# Mutations in an antibody Fv modelled against a DUF83 protein

An aspartate on a helix, flanked by leucines and next to an arginine, marked the site on this target, a DUF83 domain-containing protein from Thermoplasmatales. All structures and outcomes reflect a predictive model's picture of the interface, and none was measured in a laboratory.

Target sequence: MRPEEYRGTDVSYSQICDRRLWLSLHNIYISDGNEFIKEGKYLSEVRKHPGYRSVRIGSNVIDNLEIMSDGSMIVHEYKRGRRALKADLLQVAHYLNCLLEIYGKEATGVLHLSGSRKTVTISLNDYLDDLDRAYLLIDTMRSAEIPKARRNPFCRRGCSFVEFCWG

Starting antibody Fv: VH: QVQLQQPGAELVKPGASVKLSCKASGYTFTGYYMNWVKQRPGQGLEWIGNIHPDVGIGNYNERFKSKATLTVDTSSSTAYMQLSSLTSDDSAVYYCARLPGLFSPVGYWGQGTLVTVSA VL: EIVMTQAAPSVPVTPGESVSISCRSSKSFLSTWWGNRLYWFLQRPGQSPQLLIYRISNRASGVPDRFSGSGSGTAFTLRISRVEAEDVGVYYCLQADGVFATFGAGTKLELK

Computed backbone of the complex, before any changes:
Amino acid sequence: MRPEEYRGTDVSYSQICDRRLWLSLHNIYISDGNEFIKEGKYLSEVRKHPGYRSVRIGSNVIDNLEIMSDGSMIVHEYKRGRRALKADLLQVAHYLNCLLEIYGKEATGVLHLSGSRKTVTISLNDYLDDLDRAYLLIDTMRSAEIPKARRNPFCRRGCSFVEFCWG
Amino acid sequence: QVQLQQPGAELVKPGASVKLSCKASGYTFTGYYMNWVKQRPGQGLEWIGNIHPDVGIGNYNERFKSKATLTVDTSSSTAYMQLSSLTSDDSAVYYCARLPGLFSPVGYWGQGTLVTVSA
Amino acid sequence: EIVMTQAAPSVPVTPGESVSISCRSSKSFLSTWWGNRLYWFLQRPGQSPQLLIYRISNRASGVPDRFSGSGSGTAFTLRISRVEAEDVGVYYCLQADGVFATFGAGTKLELK
């Protein structure tokens, strides 16, 4: 499969919970929320940065894509936490991979952490092996049966399926 | 330092089953597929299958689906392969391996377990 | 379903010579992204296999530059320049297709 055919949210789920990944891959959603809902303060920060907002790349939507005068590109993603999670870093790396596939040029990623007001710079080359493994897991899970529920920090921190798994 | 530790040998009788172990250390066990490979004496390598240690789902070479069952114990970072209904054709060295990824410059192999099926 | 063919079961060589080992796949694997999952391994007598080449042409860590890989489509070659005695063993190509993998039958490099 081509990189832009994978969803960045599924790349993120692959690092968080195998059952939640499975549910997403099988288009099973709960109507009361999107676990990646962006808040008003968060949207305000996105609006302050230069670049094109909500850019569609295949099956993905990038928060902000900045195109420099020399043609180089910067992907800006915004998360609410204080620390960069592996899932967040890999989601940005996935978007860099999608841009490379489409434009033939390596972009730079910047993850903005509103909880600490810090940023993390991401280079695709640092995450290629991790992305390969994430894509292979997604491919495995697409044809698998639903995995058993397993407790993890996401269950208490925003999973829409907490009632489904724990009842 | 990555290591995959396997027992050196197993002597088993025809018709029995054997469960081979592969203890991993030096890396995040749940992050990488564990592969199993067969090599009969004087013969080439045959890929049996692999397992994703976190989700416990195996992918098998069709030729081995009825012979091999792959499992893991994440608490001990150990992968297992059970071979059933043993015959002389199952006499071989069996390796566990973390095969290279698309961008990985390294692959890791156990030392192999010699399984001898004799009457 | 994938068949990997190494046509020569053995290749005799004199130390200092250069040799080529061929591998062919039963179908072409155009990259889903970043290249073909084609690898070369060496198994020396009494040892586990070791990785030489990944992604057709990239040398693994610690592999001397006298080893090089090339190829495209369905045809791949491992070249060994200035063969040394320590290069004796069986060379295997490996093709991965997603999570699945297939070895070639192997080519034994022997001293004359």

Heavy- and light-chain residues carry the prefixes H: and L:, and target residues carry none. Numbering runs sequentially along each chain rather than by an antibody scheme.

## Aspartate at H:31 and glutamate at L:37

Given aspartate in place of H:Gly31 and glutamate in place of L:Arg37, the design was expected to bind far more weakly than the starting Fv. No reliable pose emerged. The glycine backbone in CDR-H1 had hydrogen-bonded to Arg133, and the CDR-L1 arginine had formed a salt bridge with Asp132. Glutamate probably repelled Asp132, although neither mutation was tested alone.

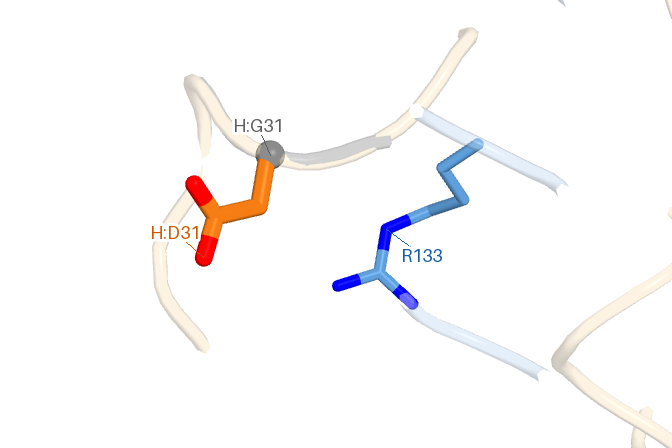
Aspartate in place of H:Gly31 near Arg133, overlaid on the earlier pose, with the old residue gray, the new orange and the target blue. Each close-up shows one of several predicted models, with close polar atoms joined by dashes; only those that persist from model to model count as bonds in the text.

## Lysine at H:100

With lysine in place of H:Pro100, predicted binding trailed far behind that of the starting Fv, and the complex could not be modelled confidently. This CDR-H3 proline had made no consistent target contact, so its rigid ring may have mattered by shaping the loop.

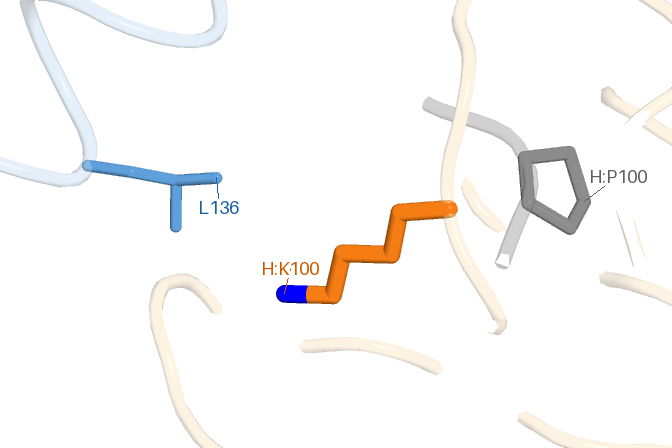
Lysine in place of H:Pro100, shown with Leu136.

## Valine at H:103 and L:34

Checked in silico, valine in place of both H:Phe103 and L:Trp34 looked like a large downgrade, with no dependable pose. The CDR-H3 phenylalanine had rested against Leu128, Asp129 and Asp132, and the CDR-L1 tryptophan against Leu100 and Leu128. The short valines probably could not cover the same surface.

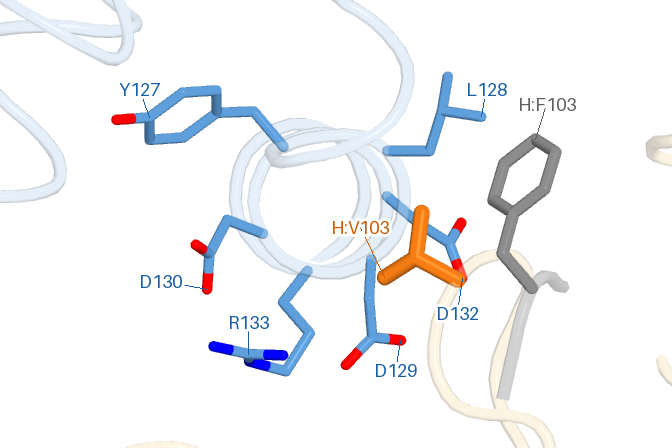
Valine in place of H:Phe103, overlaid on the earlier pose near Leu128, Asp129 and Asp132.

## Aspartate at H:32 and glutamate at L:33

Swapped into the starting Fv, aspartate in place of H:Tyr32 and glutamate in place of L:Trp33 severely impaired predicted binding and left the pose uncertain. The tyrosine had lain against Arg133, and the tryptophan against Pro3, Asp132 and Tyr135. Removing both rings and adding negative charge near Asp132 were plausible causes.

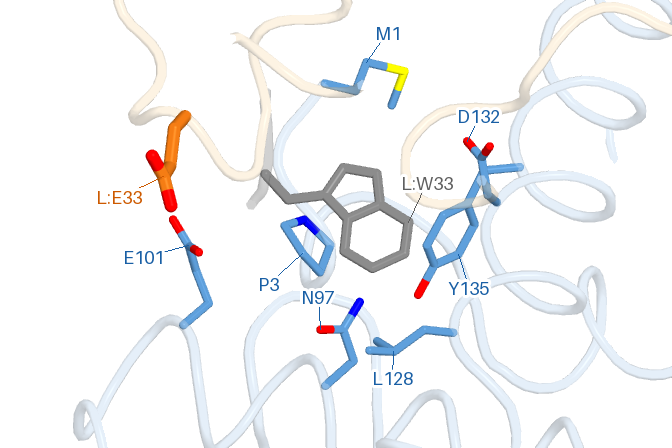
Glutamate in place of L:Trp33, overlaid on the earlier pose near Pro3, Asp132 and Tyr135.

## Tryptophan at H:55

Given tryptophan in place of H:Val55, the design was expected to fall far short of the starting Fv. The model found no convincing arrangement. This CDR-H2 valine had nestled against Asp18 and Leu137, where an indole may have been too bulky.

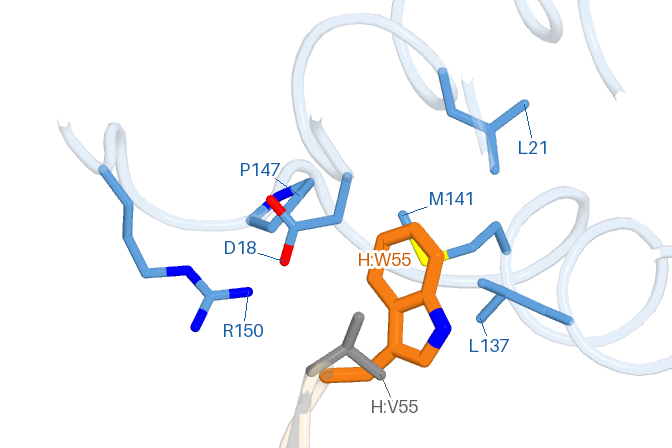
Tryptophan in place of H:Val55, overlaid on the earlier pose near Asp18, Leu137 and Met141.

## Proline at H:59 and aspartate at H:101

With proline in place of H:Asn59 and aspartate in place of H:Gly101, predicted binding lagged far behind that of the starting Fv, without a trustworthy pose. The original residues had only grazed Thr140 and Asp132, respectively. Proline might have distorted the backbone, or the new carboxylate might have repelled Asp132.

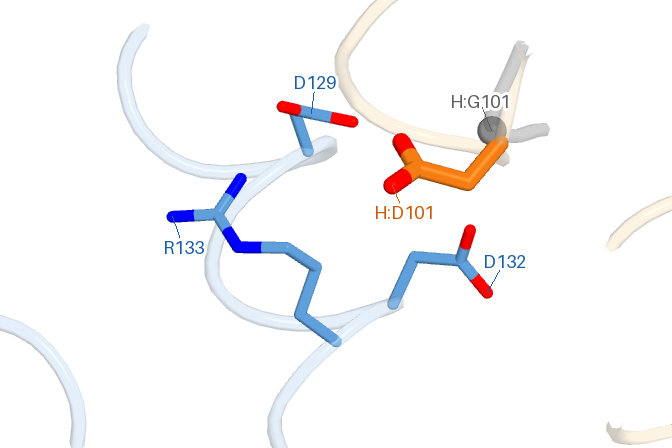
Aspartate in place of H:Gly101, overlaid on the earlier pose near Asp129, Asp132 and Arg133.

## Phenylalanine at L:99

In silico, phenylalanine in place of L:Val99 appeared to be a major downgrade, and docking was unresolved. The CDR-L3 valine had sat against Leu136. Since both side chains are hydrophobic, the loss suggested limited room.

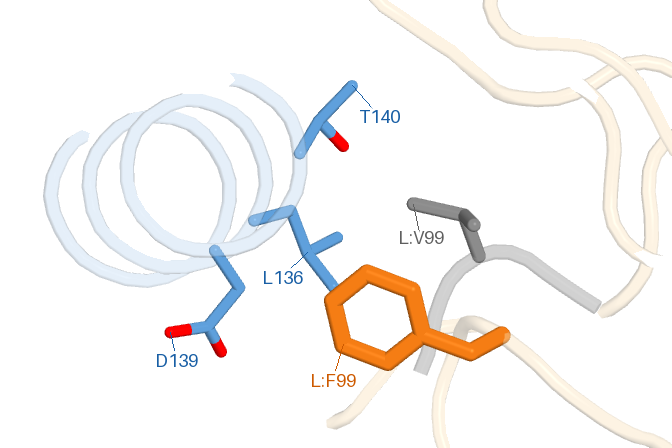
Phenylalanine in place of L:Val99, shown with Leu136, Asp139 and Thr140.

## Isoleucine at L:32

Introduced into the starting Fv, isoleucine in place of L:Thr32 boosted predicted binding. The CDR-L1 threonine had lacked a persistent contact, whereas isoleucine leaned against Glu101 and hydrogen-bonded to it through the backbone. H:Tyr33 also gained packing with Leu136, H:Val55 reached Met141, and H:Asn59 hydrogen-bonded to Thr140, suggesting that the whole Fv had settled more closely. This became the best design so far.

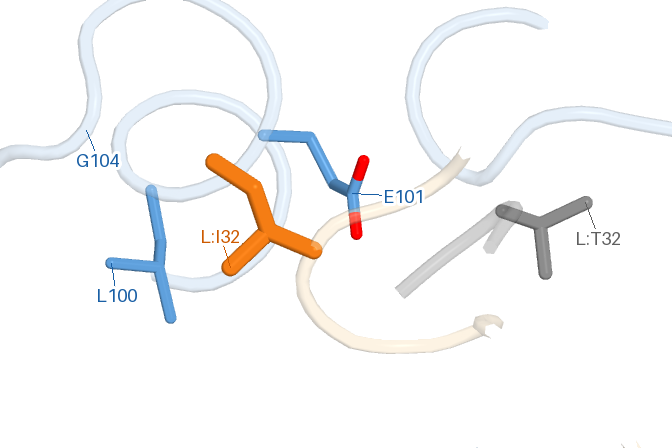
Isoleucine in place of L:Thr32 near Leu100 and Glu101, with the old binder overlaid on the new pose.

## Tryptophan at H:52

Given tryptophan in place of H:His52, the design was expected to bind less well than the best design so far. The CDR-H2 histidine had contacted Leu137, but tryptophan lay against Arg133 instead, and H:Val55 lost Met141. The larger ring apparently did not fit the histidine's niche.

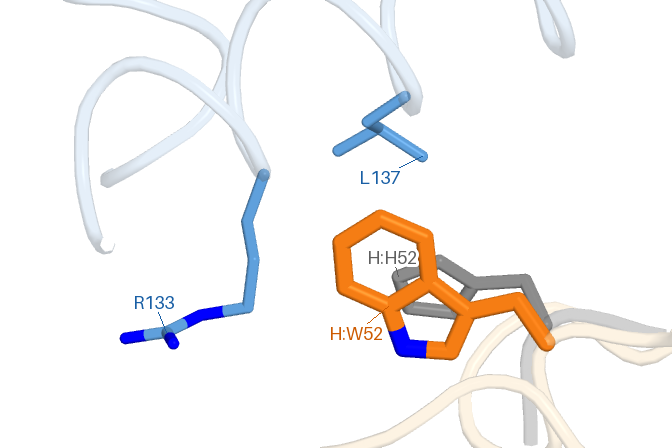
Tryptophan in place of H:His52, shown with Arg133 and Leu137.

## Phenylalanine at H:33 and tyrosine at H:103

With phenylalanine in place of H:Tyr33 and tyrosine in place of H:Phe103, predicted binding surpassed that of the best design so far. H:Phe33 kept its packing against Leu136 but gave up hydrogen bonds to Thr140 and the Leu136 and Leu137 backbone, which were apparently dispensable. H:Tyr103 stayed against Leu128 and added a hydrogen bond from its backbone to Asp129. Neither mutation could be credited separately, and both were carried forward.

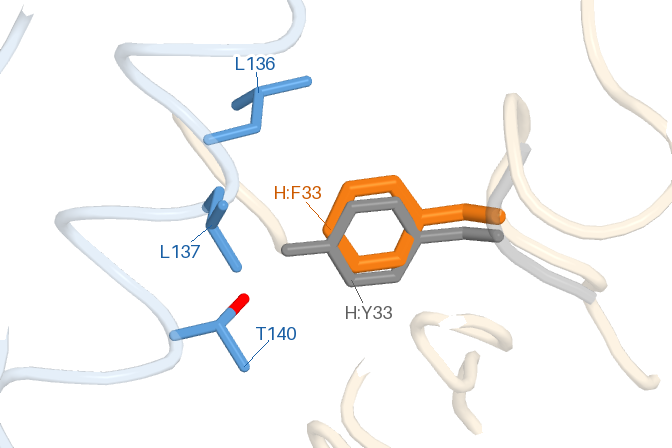
Phenylalanine in place of H:Tyr33, shown with Leu136, Leu137 and Thr140.

## Tyrosine at H:59

Evaluated in silico, tyrosine in place of H:Asn59 looked far weaker than the best design so far. Asparagine had touched and hydrogen-bonded to Thr140, whereas tyrosine found no lasting partner. The salt bridge from H:Asp54 to Arg150 also disappeared, as did the contacts of H:Val55 with Asp18 and Leu137. The bulky ring probably dislodged CDR-H2.

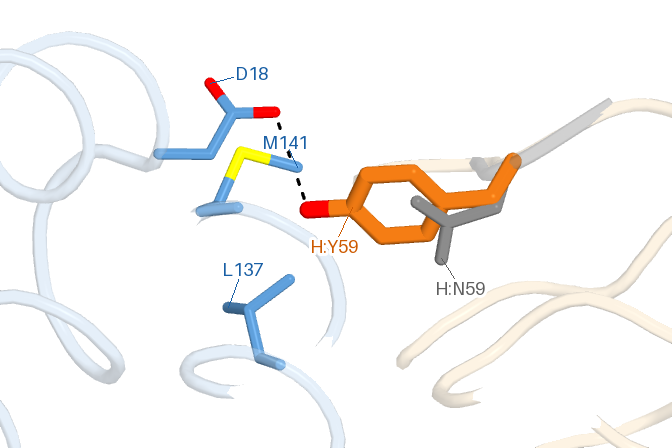
Tyrosine in place of H:Asn59, shown with Asp18, Leu137 and Met141, with the old binder overlaid on the new pose.

## Lysine at H:100 and threonine at L:32

Swapped into the best design so far, lysine in place of H:Pro100 and threonine in place of L:Ile32 weakened predicted binding. Like proline, lysine made no stable contact. Threonine hydrogen-bonded to Glu101 but lacked the isoleucine's packing against Leu100 and Glu101. The H:Ser104 backbone gained a bond to Asp129, while the L:Trp33 backbone lost its bond to Glu101 and H:Val55 left Met141. Either mutation could have contributed.

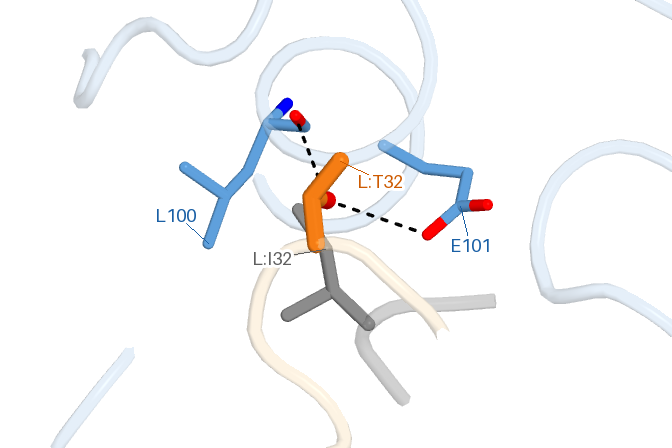
Threonine in place of L:Ile32, shown with Leu100 and Glu101.

## Lysine at H:100 and tyrosine at L:33

Given lysine in place of H:Pro100 and tyrosine in place of L:Trp33, the design was expected to fall well short of the best design so far. Lysine merely brushed Leu136. Tyrosine kept most of the tryptophan's contacts and added hydrogen bonds to Asp132 and the Leu128 backbone, but no longer packed against Leu128. L:Arg55 reached that leucine, while H:Val55 lost Asp18 and Leu137, and H:Leu102 lost packing with Asp132. The new polar contacts apparently did not compensate.

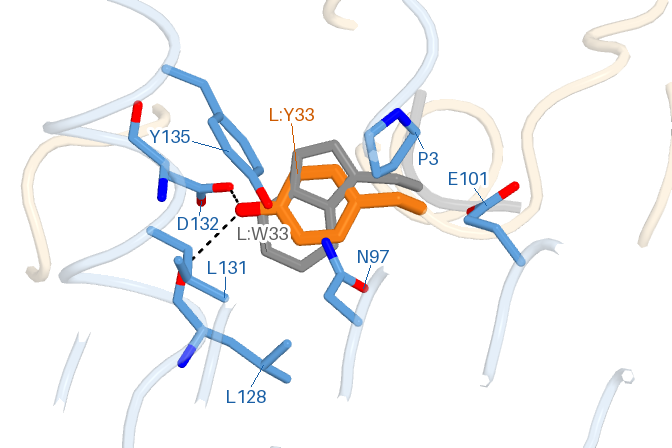
Tyrosine in place of L:Trp33, shown with Pro3, Leu128, Asp132 and Tyr135.

## Threonine at L:32 and tyrosine at L:101

With threonine in place of L:Ile32 and tyrosine in place of L:Ala101, predicted binding exceeded that of the best design so far, and both mutations were kept. Threonine surrendered the isoleucine's contacts with Leu100 and Glu101, and neither alanine nor tyrosine engaged the target consistently from this CDR-L3 position.

Elsewhere, the H:Asp54 backbone bonded to Arg150, H:Tyr103 settled against Asp129, and L:Trp34 reached Met1. H:Leu102 lost packing with Asp132, and the backbone bonds from H:Tyr103 to Asp129 and L:Trp33 to Glu101 disappeared. These exchanges did not clearly explain the gain. Because isoleucine had earlier outperformed threonine, an indirect effect of the tyrosine was plausible but unproven.

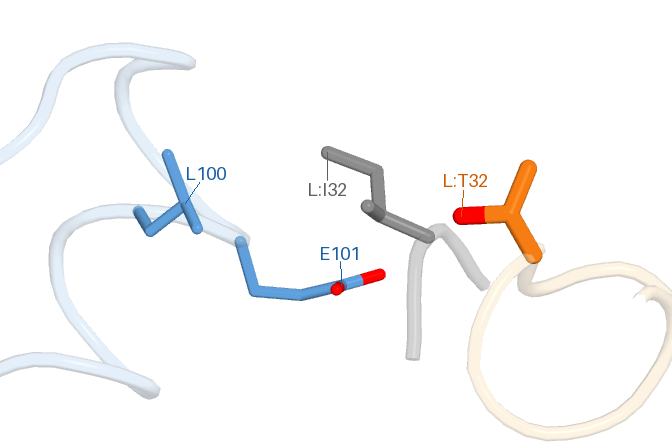
Threonine in place of L:Ile32, shown with Leu100 and Glu101.

## Tyrosine at L:33

Checked alone in silico, tyrosine in place of L:Trp33 looked like a downgrade from the best design so far. It retained Pro3, Asn97 and Tyr135 but lost Leu128 and Asp132, suggesting that the broader indole was needed to span this patch.

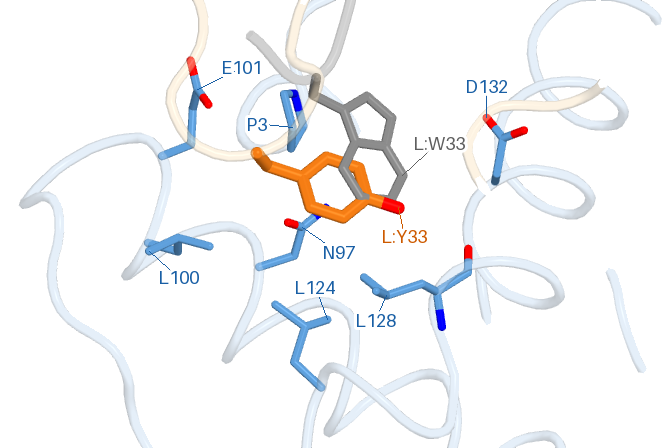
Tyrosine in place of L:Trp33 near Pro3, Asn97, Leu128 and Asp132, with the old binder overlaid on the new pose.

## Aspartate at H:31 and lysine at H:100

Placed into the best design so far, aspartate in place of H:Gly31 and lysine in place of H:Pro100 reduced predicted binding. Aspartate only skimmed Arg133, forming no salt bridge and losing the glycine's backbone bond, while lysine just grazed Asp132. H:Leu102 traded its backbone bond to Asp132 for packing, and L:Trp34 left Met1. A restored bond from the H:Tyr103 backbone to Asp129 and contact between L:Trp33 and Leu131 apparently did not offset these losses.

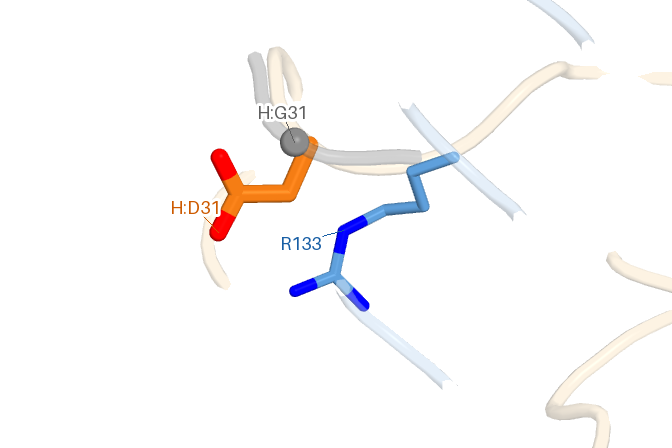
Aspartate in place of H:Gly31, shown with Arg133.

## The final design and the site's preferences

The best design overall carried phenylalanine in place of H:Tyr33, tyrosine in place of H:Phe103 and tyrosine in place of L:Ala101, with L:Thr32 restored. It was predicted to bind far better than the starting Fv, through a confidently modelled interface.

Final sequence: VH: QVQLQQPGAELVKPGASVKLSCKASGYTFTGYFMNWVKQRPGQGLEWIGNIHPDVGIGNYNERFKSKATLTVDTSSSTAYMQLSSLTSDDSAVYYCARLPGLYSPVGYWGQGTLVTVSA VL: EIVMTQAAPSVPVTPGESVSISCRSSKSFLSTWWGNRLYWFLQRPGQSPQLLIYRISNRASGVPDRFSGSGSGTAFTLRISRVEAEDVGVYYCLQADGVFYTFGAGTKLELK

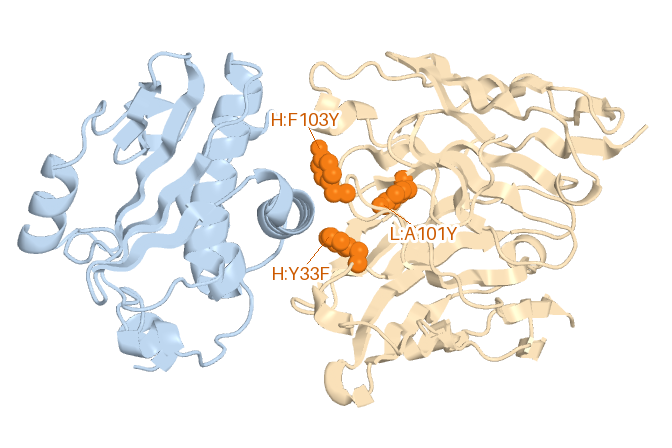
The final complex, with the target pale blue, the binder pale orange and side chains that differ from the start as orange spheres.

The predictions favored broad aromatic coverage of the helical surface: tryptophan at L:33 across Pro3, Leu128, Asp132 and Tyr135, tryptophan at L:34 against Met1, Tyr6 and Leu136, and rings at H:32, H:33 and H:103 against Arg133, Leu136 and Leu128, respectively. Around Leu136, Leu137 and Thr140, they favored modest side chains, namely valine at L:99 and H:55, histidine at H:52 and asparagine at H:59.

The favored interface also paired L:Arg37 with Asp132 and H:Asp54 with Arg150, supported by backbone bonds from H:Gly31 to Arg133 and H:Leu102 to Asp132. The predictions argued against enlarging the compact residues, shrinking L:Trp33 or replacing H:Pro100 with lysine. Acidic side chains near Asp132 also appeared unfavorable, although they were tested only alongside other mutations.